Side-chain preferences of a minibinder against UPF0102 protein CEN88_357

The surface that the binder covers on the bacterial UPF0102 protein CEN88_357 consists mainly of one face of a helix and a neighbouring strand, with nonpolar side chains set among polar and charged ones. The starting design, an 81-residue minibinder, meets it with three strands and a loop. All structures here are models, so every effect on binding is a prediction.

Target sequence: MGDARKILGFRGEKRAVQFLVRKNYQILDQNLRLKFGEIDILAADGDDIVIVEVKTKTGDEMGNPLEQIDKKKRKKLLLLAREIYRLYPDRNIRIDAIGIEDNKIDHIKNAVGFE

Starting design: QVDPDLYRMNFAPRGGGKKLLVVVVIDEDATPEERDEIVEEAIKKAKEFAKKNGIVDDDEIKKIEKELKENKEADVIIINV

Computed backbone of the complex, before any changes:
């Protein structure tokens, strides 16, 4: 089961990259390991630096991608955003979510807000 | 030569600028001949990007070239070297 989840996550991340590139985002890094965790996709949307959390939905999961990011993951993403701000101190840092379910891609900008 | 609507490419420096991220997205309807042309364009642009950004590791560039050629049938090619 762990291996199947890793394979599904890899395929979902590829689809998220494809989606973002088609929307003219520039991919800056993938699976970026930092002190407080790993960023699935780091991208630029014009002047914004975007931390993208990718969630692969199974058929029984509820809601939009925002409801699939629990409190613990939100705190981790905010810590990662602080680390990214240190790398890009003059840029706006944003946290988005991309939900992938079969052939549907759902992109939520600012999925995790500061404060 | 190749229809620019059939592909998008993205290059970024990694790890302090010594390494290269390559992303090539190819339209699912691209023919094998079009995919060959897109891959050759991607190789050319990766070399140009590497030169512009001071990436001097020829082995990494050769690896990118090999990976692009080997994966030309994929719709999404991501190379982290």

On the binder's first strand, R8 reaches target V21 and N24, while N10, F11 and A12 run along target Q26 to L28. The binder's R14, in a loop, forms a salt bridge with target D29. Binder L21, V23 and V25 on the second strand, with V76 and I78 on the third, cover target K14, V17, Q18, V21, I27, D29 and Q30. Each step substitutes binder residues in the working design, the best so far, and is compared with it.

The first step combines A12->V and R14->P, and predicted affinity falls sharply. Binder A12 rests against target L28, whereas valine only grazes Q26 to L28. Proline cannot keep the salt bridge to target D29, and binder N10 stops packing against target I27. Lost charge pairing and a constrained backbone are plausible causes, but the two substitutions cannot be separated.

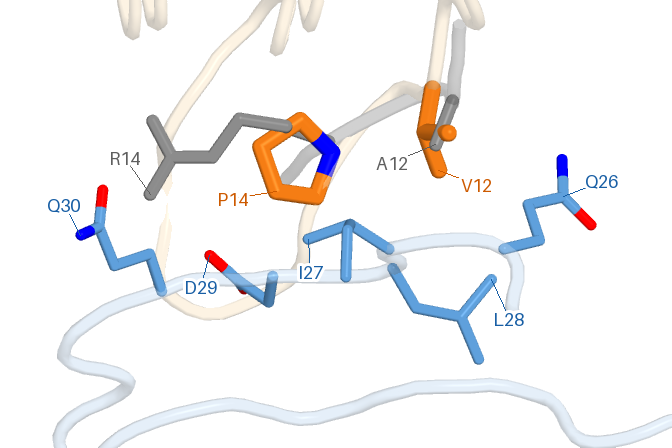
A12->V and R14->P beside target Q26 to Q30, with old side chains gray, new ones orange and target residues blue. Here and below, any dashes link polar atoms that lie close in one sampled model; the text goes by what most predictions agree on, which may be fewer bonds.

With K72->V, the design ranks about level. Neither residue at this loop position makes steady contact with the target. Binder V76 gains packing and a backbone hydrogen bond with target K14, without evident benefit, and the substitution is not kept.

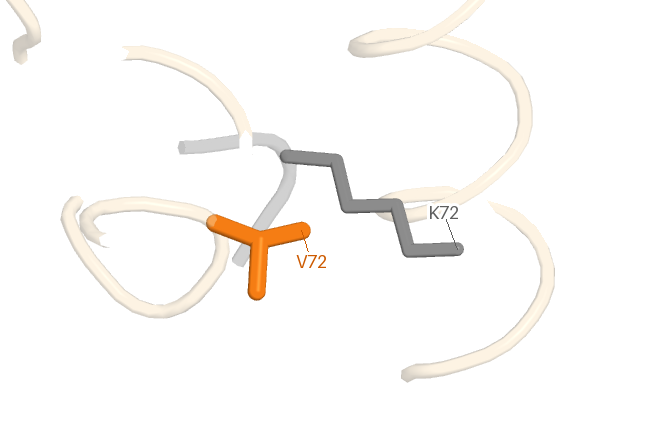
K72->V, with no target residue close enough to draw.

F11->L underperforms in silico. The backbone of binder F11 hydrogen-bonds to target Q26, and with leucine only a faint contact remains. Since the bond belongs to the main chain, the phenyl ring may act indirectly, by holding the first strand in position.

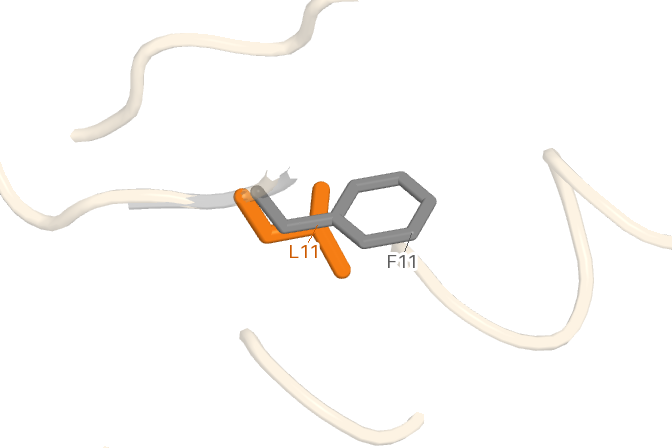
F11->L, with no target residue near enough to show.

Next comes N80->Q, and predicted affinity rises. Asparagine on the binder's third strand hardly reaches target Q30, while glutamine hydrogen-bonds to its backbone. One extra methylene probably brings the amide within range. This variant becomes the working design.

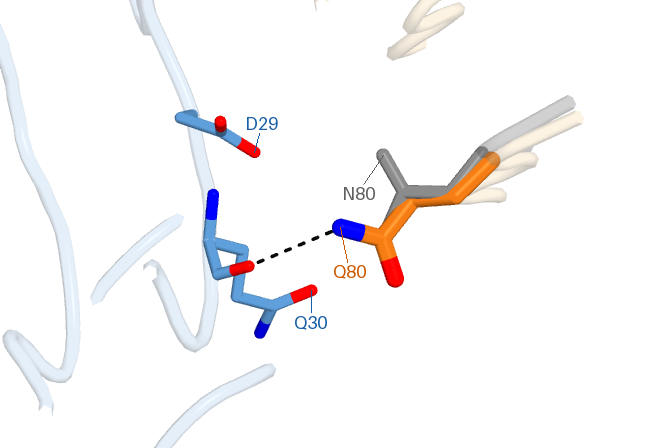
N80->Q beside target D29 and Q30.

Together, R8->Q and L21->F rank far lower. Binder Q8 retains contact with target V21 and the hydrogen bond to N24, and adds one to the V21 backbone, but no longer lies against R22. Binder F21 spreads from target I27 across L28, D29 and Q30. Broader contact need not mean better fit, although either substitution could be responsible.

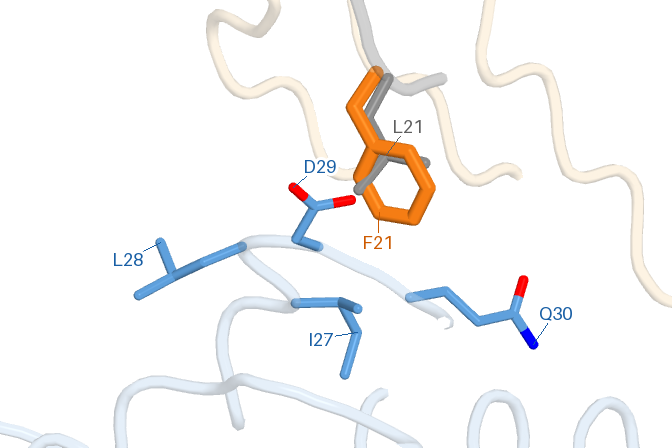
L21->F beside target I27, L28, D29 and Q30.

The pair R14->F and V23->T is predicted to impair binding severely. The variant has no reliable modelled pose, so its contacts are unknown. Chemically, it removes the charge paired with target D29 and introduces a hydroxyl where valine meets the nonpolar target I27, and either could be costly.

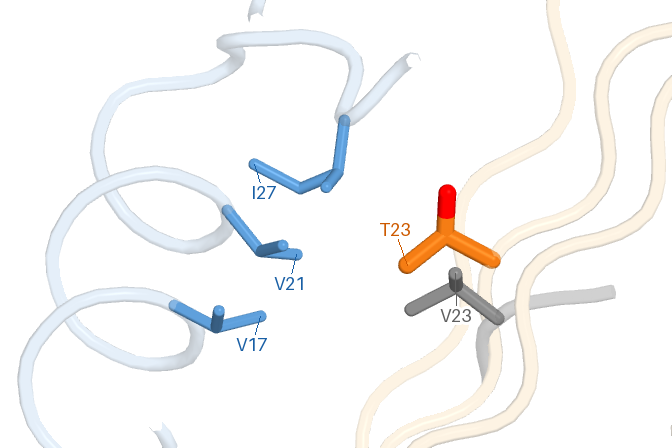
V23->T with target V17, V21 and I27.

Combining F11->G with I78->L also underperforms in silico by a wide margin, again without a trustworthy placement on the target. Glycine may loosen the strand that bonds to target Q26, and leucine shifts the branching of a side chain fitted against target K14 and V17. Neither is tested alone.

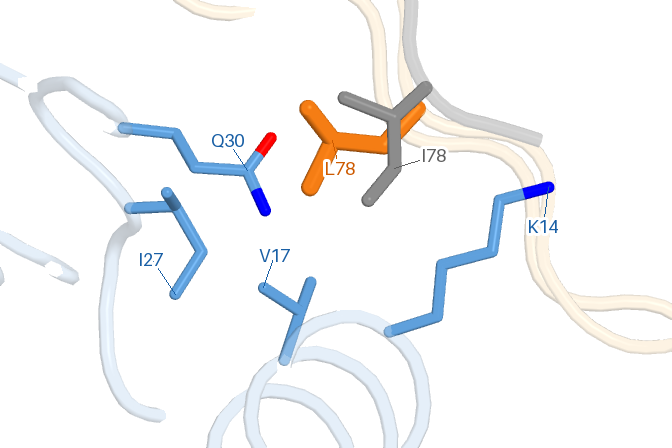
I78->L laid onto the earlier design's pose, with target K14, V17, I27 and Q30.

R8->K leaves predicted affinity essentially unchanged. Like arginine, lysine lies against target V21 and R22 and hydrogen-bonds to N24, suggesting that a long chain with a donor at its tip suffices here. The working design retains R8.

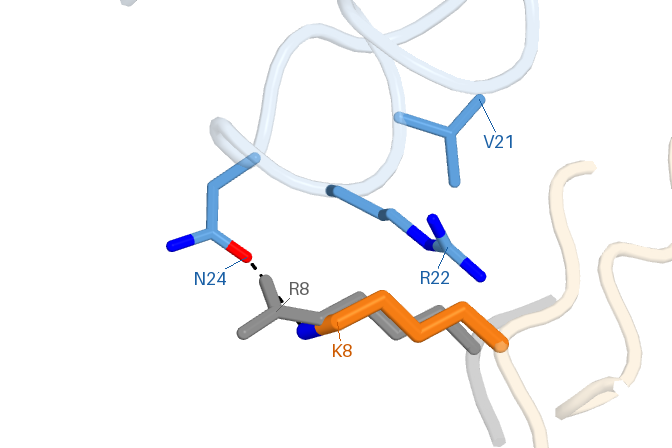
R8->K beside target V21, R22 and N24.

For V76->A, the ranking is lower. Alanine keeps valine's contact with target Q18 and adds packing and a backbone hydrogen bond with K14, but the bond between binder F11 and target Q26 disappears. The smaller side chain may let the binder settle differently, favoring one edge of the interface at the other's expense.

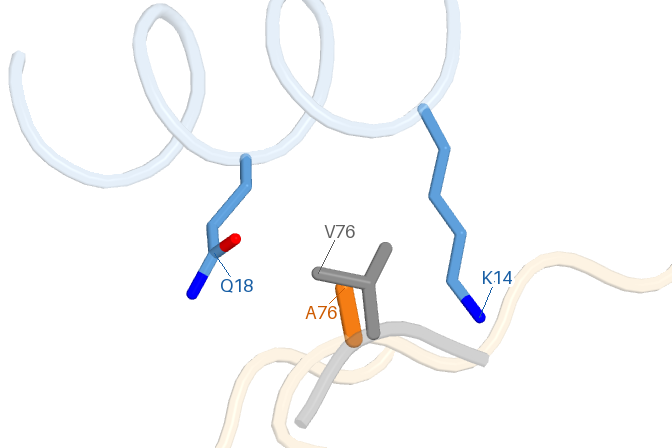
V76->A beside target K14 and Q18.

D75->L is predicted to impair binding. Both residues merely brush target Q18 from a binder loop, so the contacts do not account for the decline.

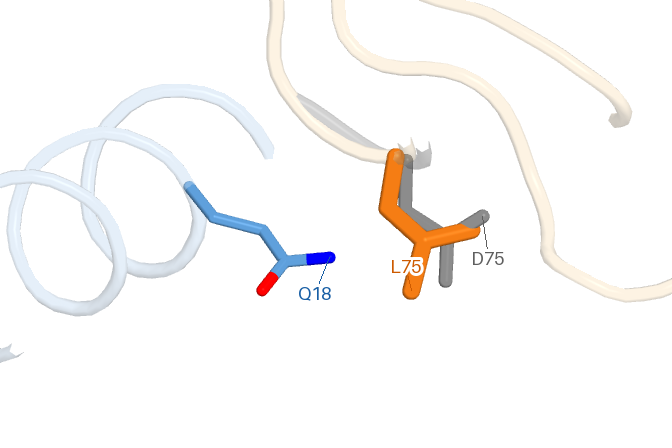
D75->L beside target Q18.

On the second strand, V25->T makes predicted affinity fall steeply. Valine sits against target Q18 and V21, whereas threonine keeps only Q18, and a new contact between binder V76 and target K14 does not compensate. The two side chains are similar in shape, so the likely cause is a hydroxyl replacing a methyl beside the nonpolar target V21.

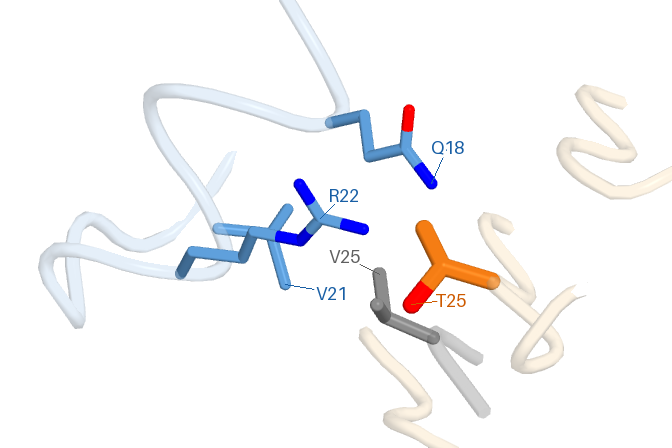
V25->T with target Q18, V21 and R22.

When R8->K is joined by Q80->Y, the design ranks lower. Binder K8 preserves the arginine's contacts, but Y80 loses the hydrogen bond to the target Q30 backbone and only skims Q30 and N31. Because R8->K alone is neutral, tyrosine is the probable cause, its rigid ring perhaps unable to present a donor to that backbone.

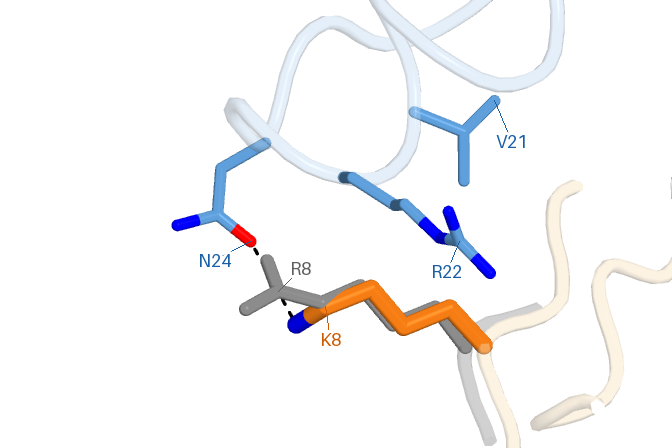
R8->K with target V21, R22 and N24.

F11->W underperforms markedly in silico. As with leucine, the backbone hydrogen bond to target Q26 gives way to a marginal contact. Neither a smaller aliphatic group nor a larger aromatic one replaces phenylalanine, which suggests that its particular shape supports the strand.

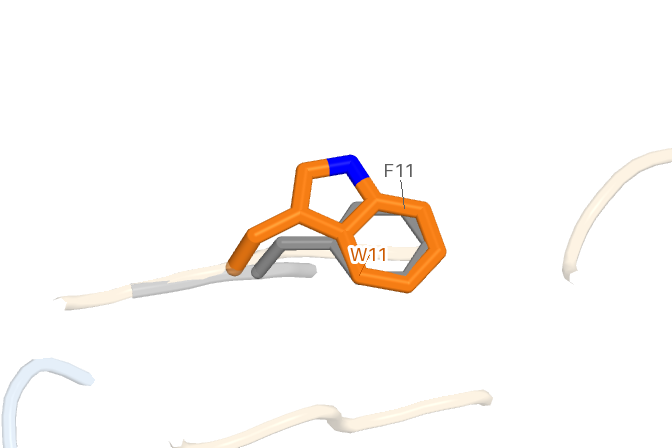
F11->W, with no target residue within drawing distance.

After Q80->K, the ranking holds about steady. Lysine keeps the hydrogen bond to the target Q30 backbone and adds a salt bridge with D29. The added pairing may only offset the cost of drawing charges away from water. The working design keeps Q80.

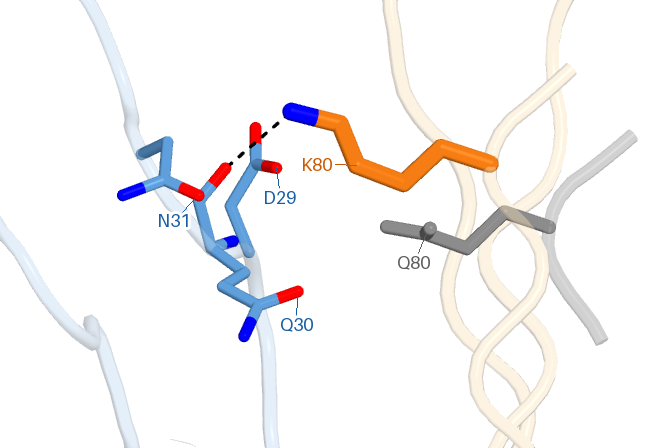
Q80->K beside target D29, Q30 and N31.

F11->K with Q80->T ranks far lower, and no dependable pose emerges. Lysine replaces a ring already shown to be sensitive, and threonine is probably too short to reach the target Q30 backbone, but their shares of the loss are unknown.

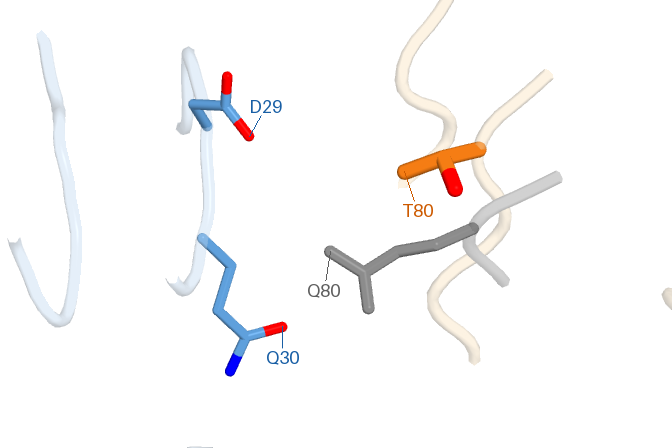
Q80->T with target D29 and Q30.

G15->I together with V23->I outperforms the working design in silico. Where glycine has no steady contact, binder I15 lies against target L32 and Y88 and makes a backbone hydrogen bond to D29. Binder I23 keeps target I27 and extends to V17. Binder R14 also gains a hydrogen bond to the target Q30 backbone, while N10 loses its packing against target Q26. Greater nonpolar burial plausibly explains the gain, though neither substitution can be credited alone. Both are carried forward.

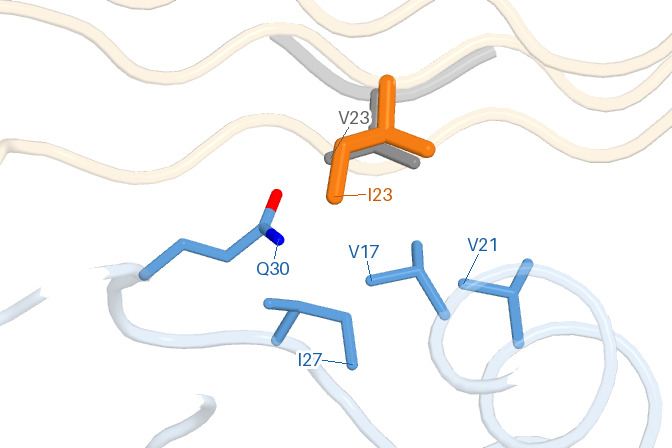
V23->I with target V17, V21, I27 and Q30.

The best design overall carries N80->Q, G15->I and V23->I. It ranks far higher than the starting design, and its interface is predicted with confidence.

Final design: QVDPDLYRMNFAPRIGGKKLLVIVVIDEDATPEERDEIVEEAIKKAKEFAKKNGIVDDDEIKKIEKELKENKEADVIIIQV

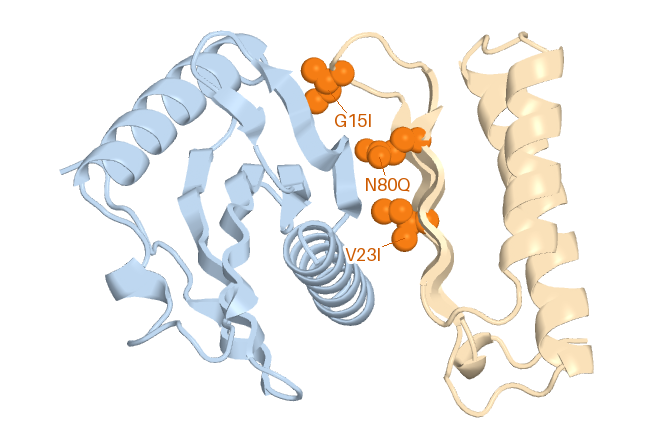
The whole final complex, with the target pale blue, the binder pale orange and side chains that differ from the start as orange spheres.

For this target, the predictions favor a nonpolar centre bordered by well-placed hydrogen bonds. Binder L21, I23, V25 and I78 cover the patch around target V17, V21 and I27, with V76 against Q18 and I15 extending to L32 and Y88. The evidence for individual residues is clearest at V25 and V76, since the others change only in pairs. At the border, the models favor a long, flexible donor at binder position 80, glutamine or lysine, for the target Q30 backbone, and arginine or lysine at position 8 for target N24. Binder F11 appears to sustain the backbone bond to target Q26, and R14 supplies the charge opposite target D29.

The predictions argue against a hydroxyl at binder position 25, alanine at 76, leucine at 75, tyrosine at 80 and replacing F11. Removing R14 or enlarging A12 or L21 also looks unfavorable, though only in combination with other substitutions. Extra contacts alone do not ensure a rise in predicted affinity.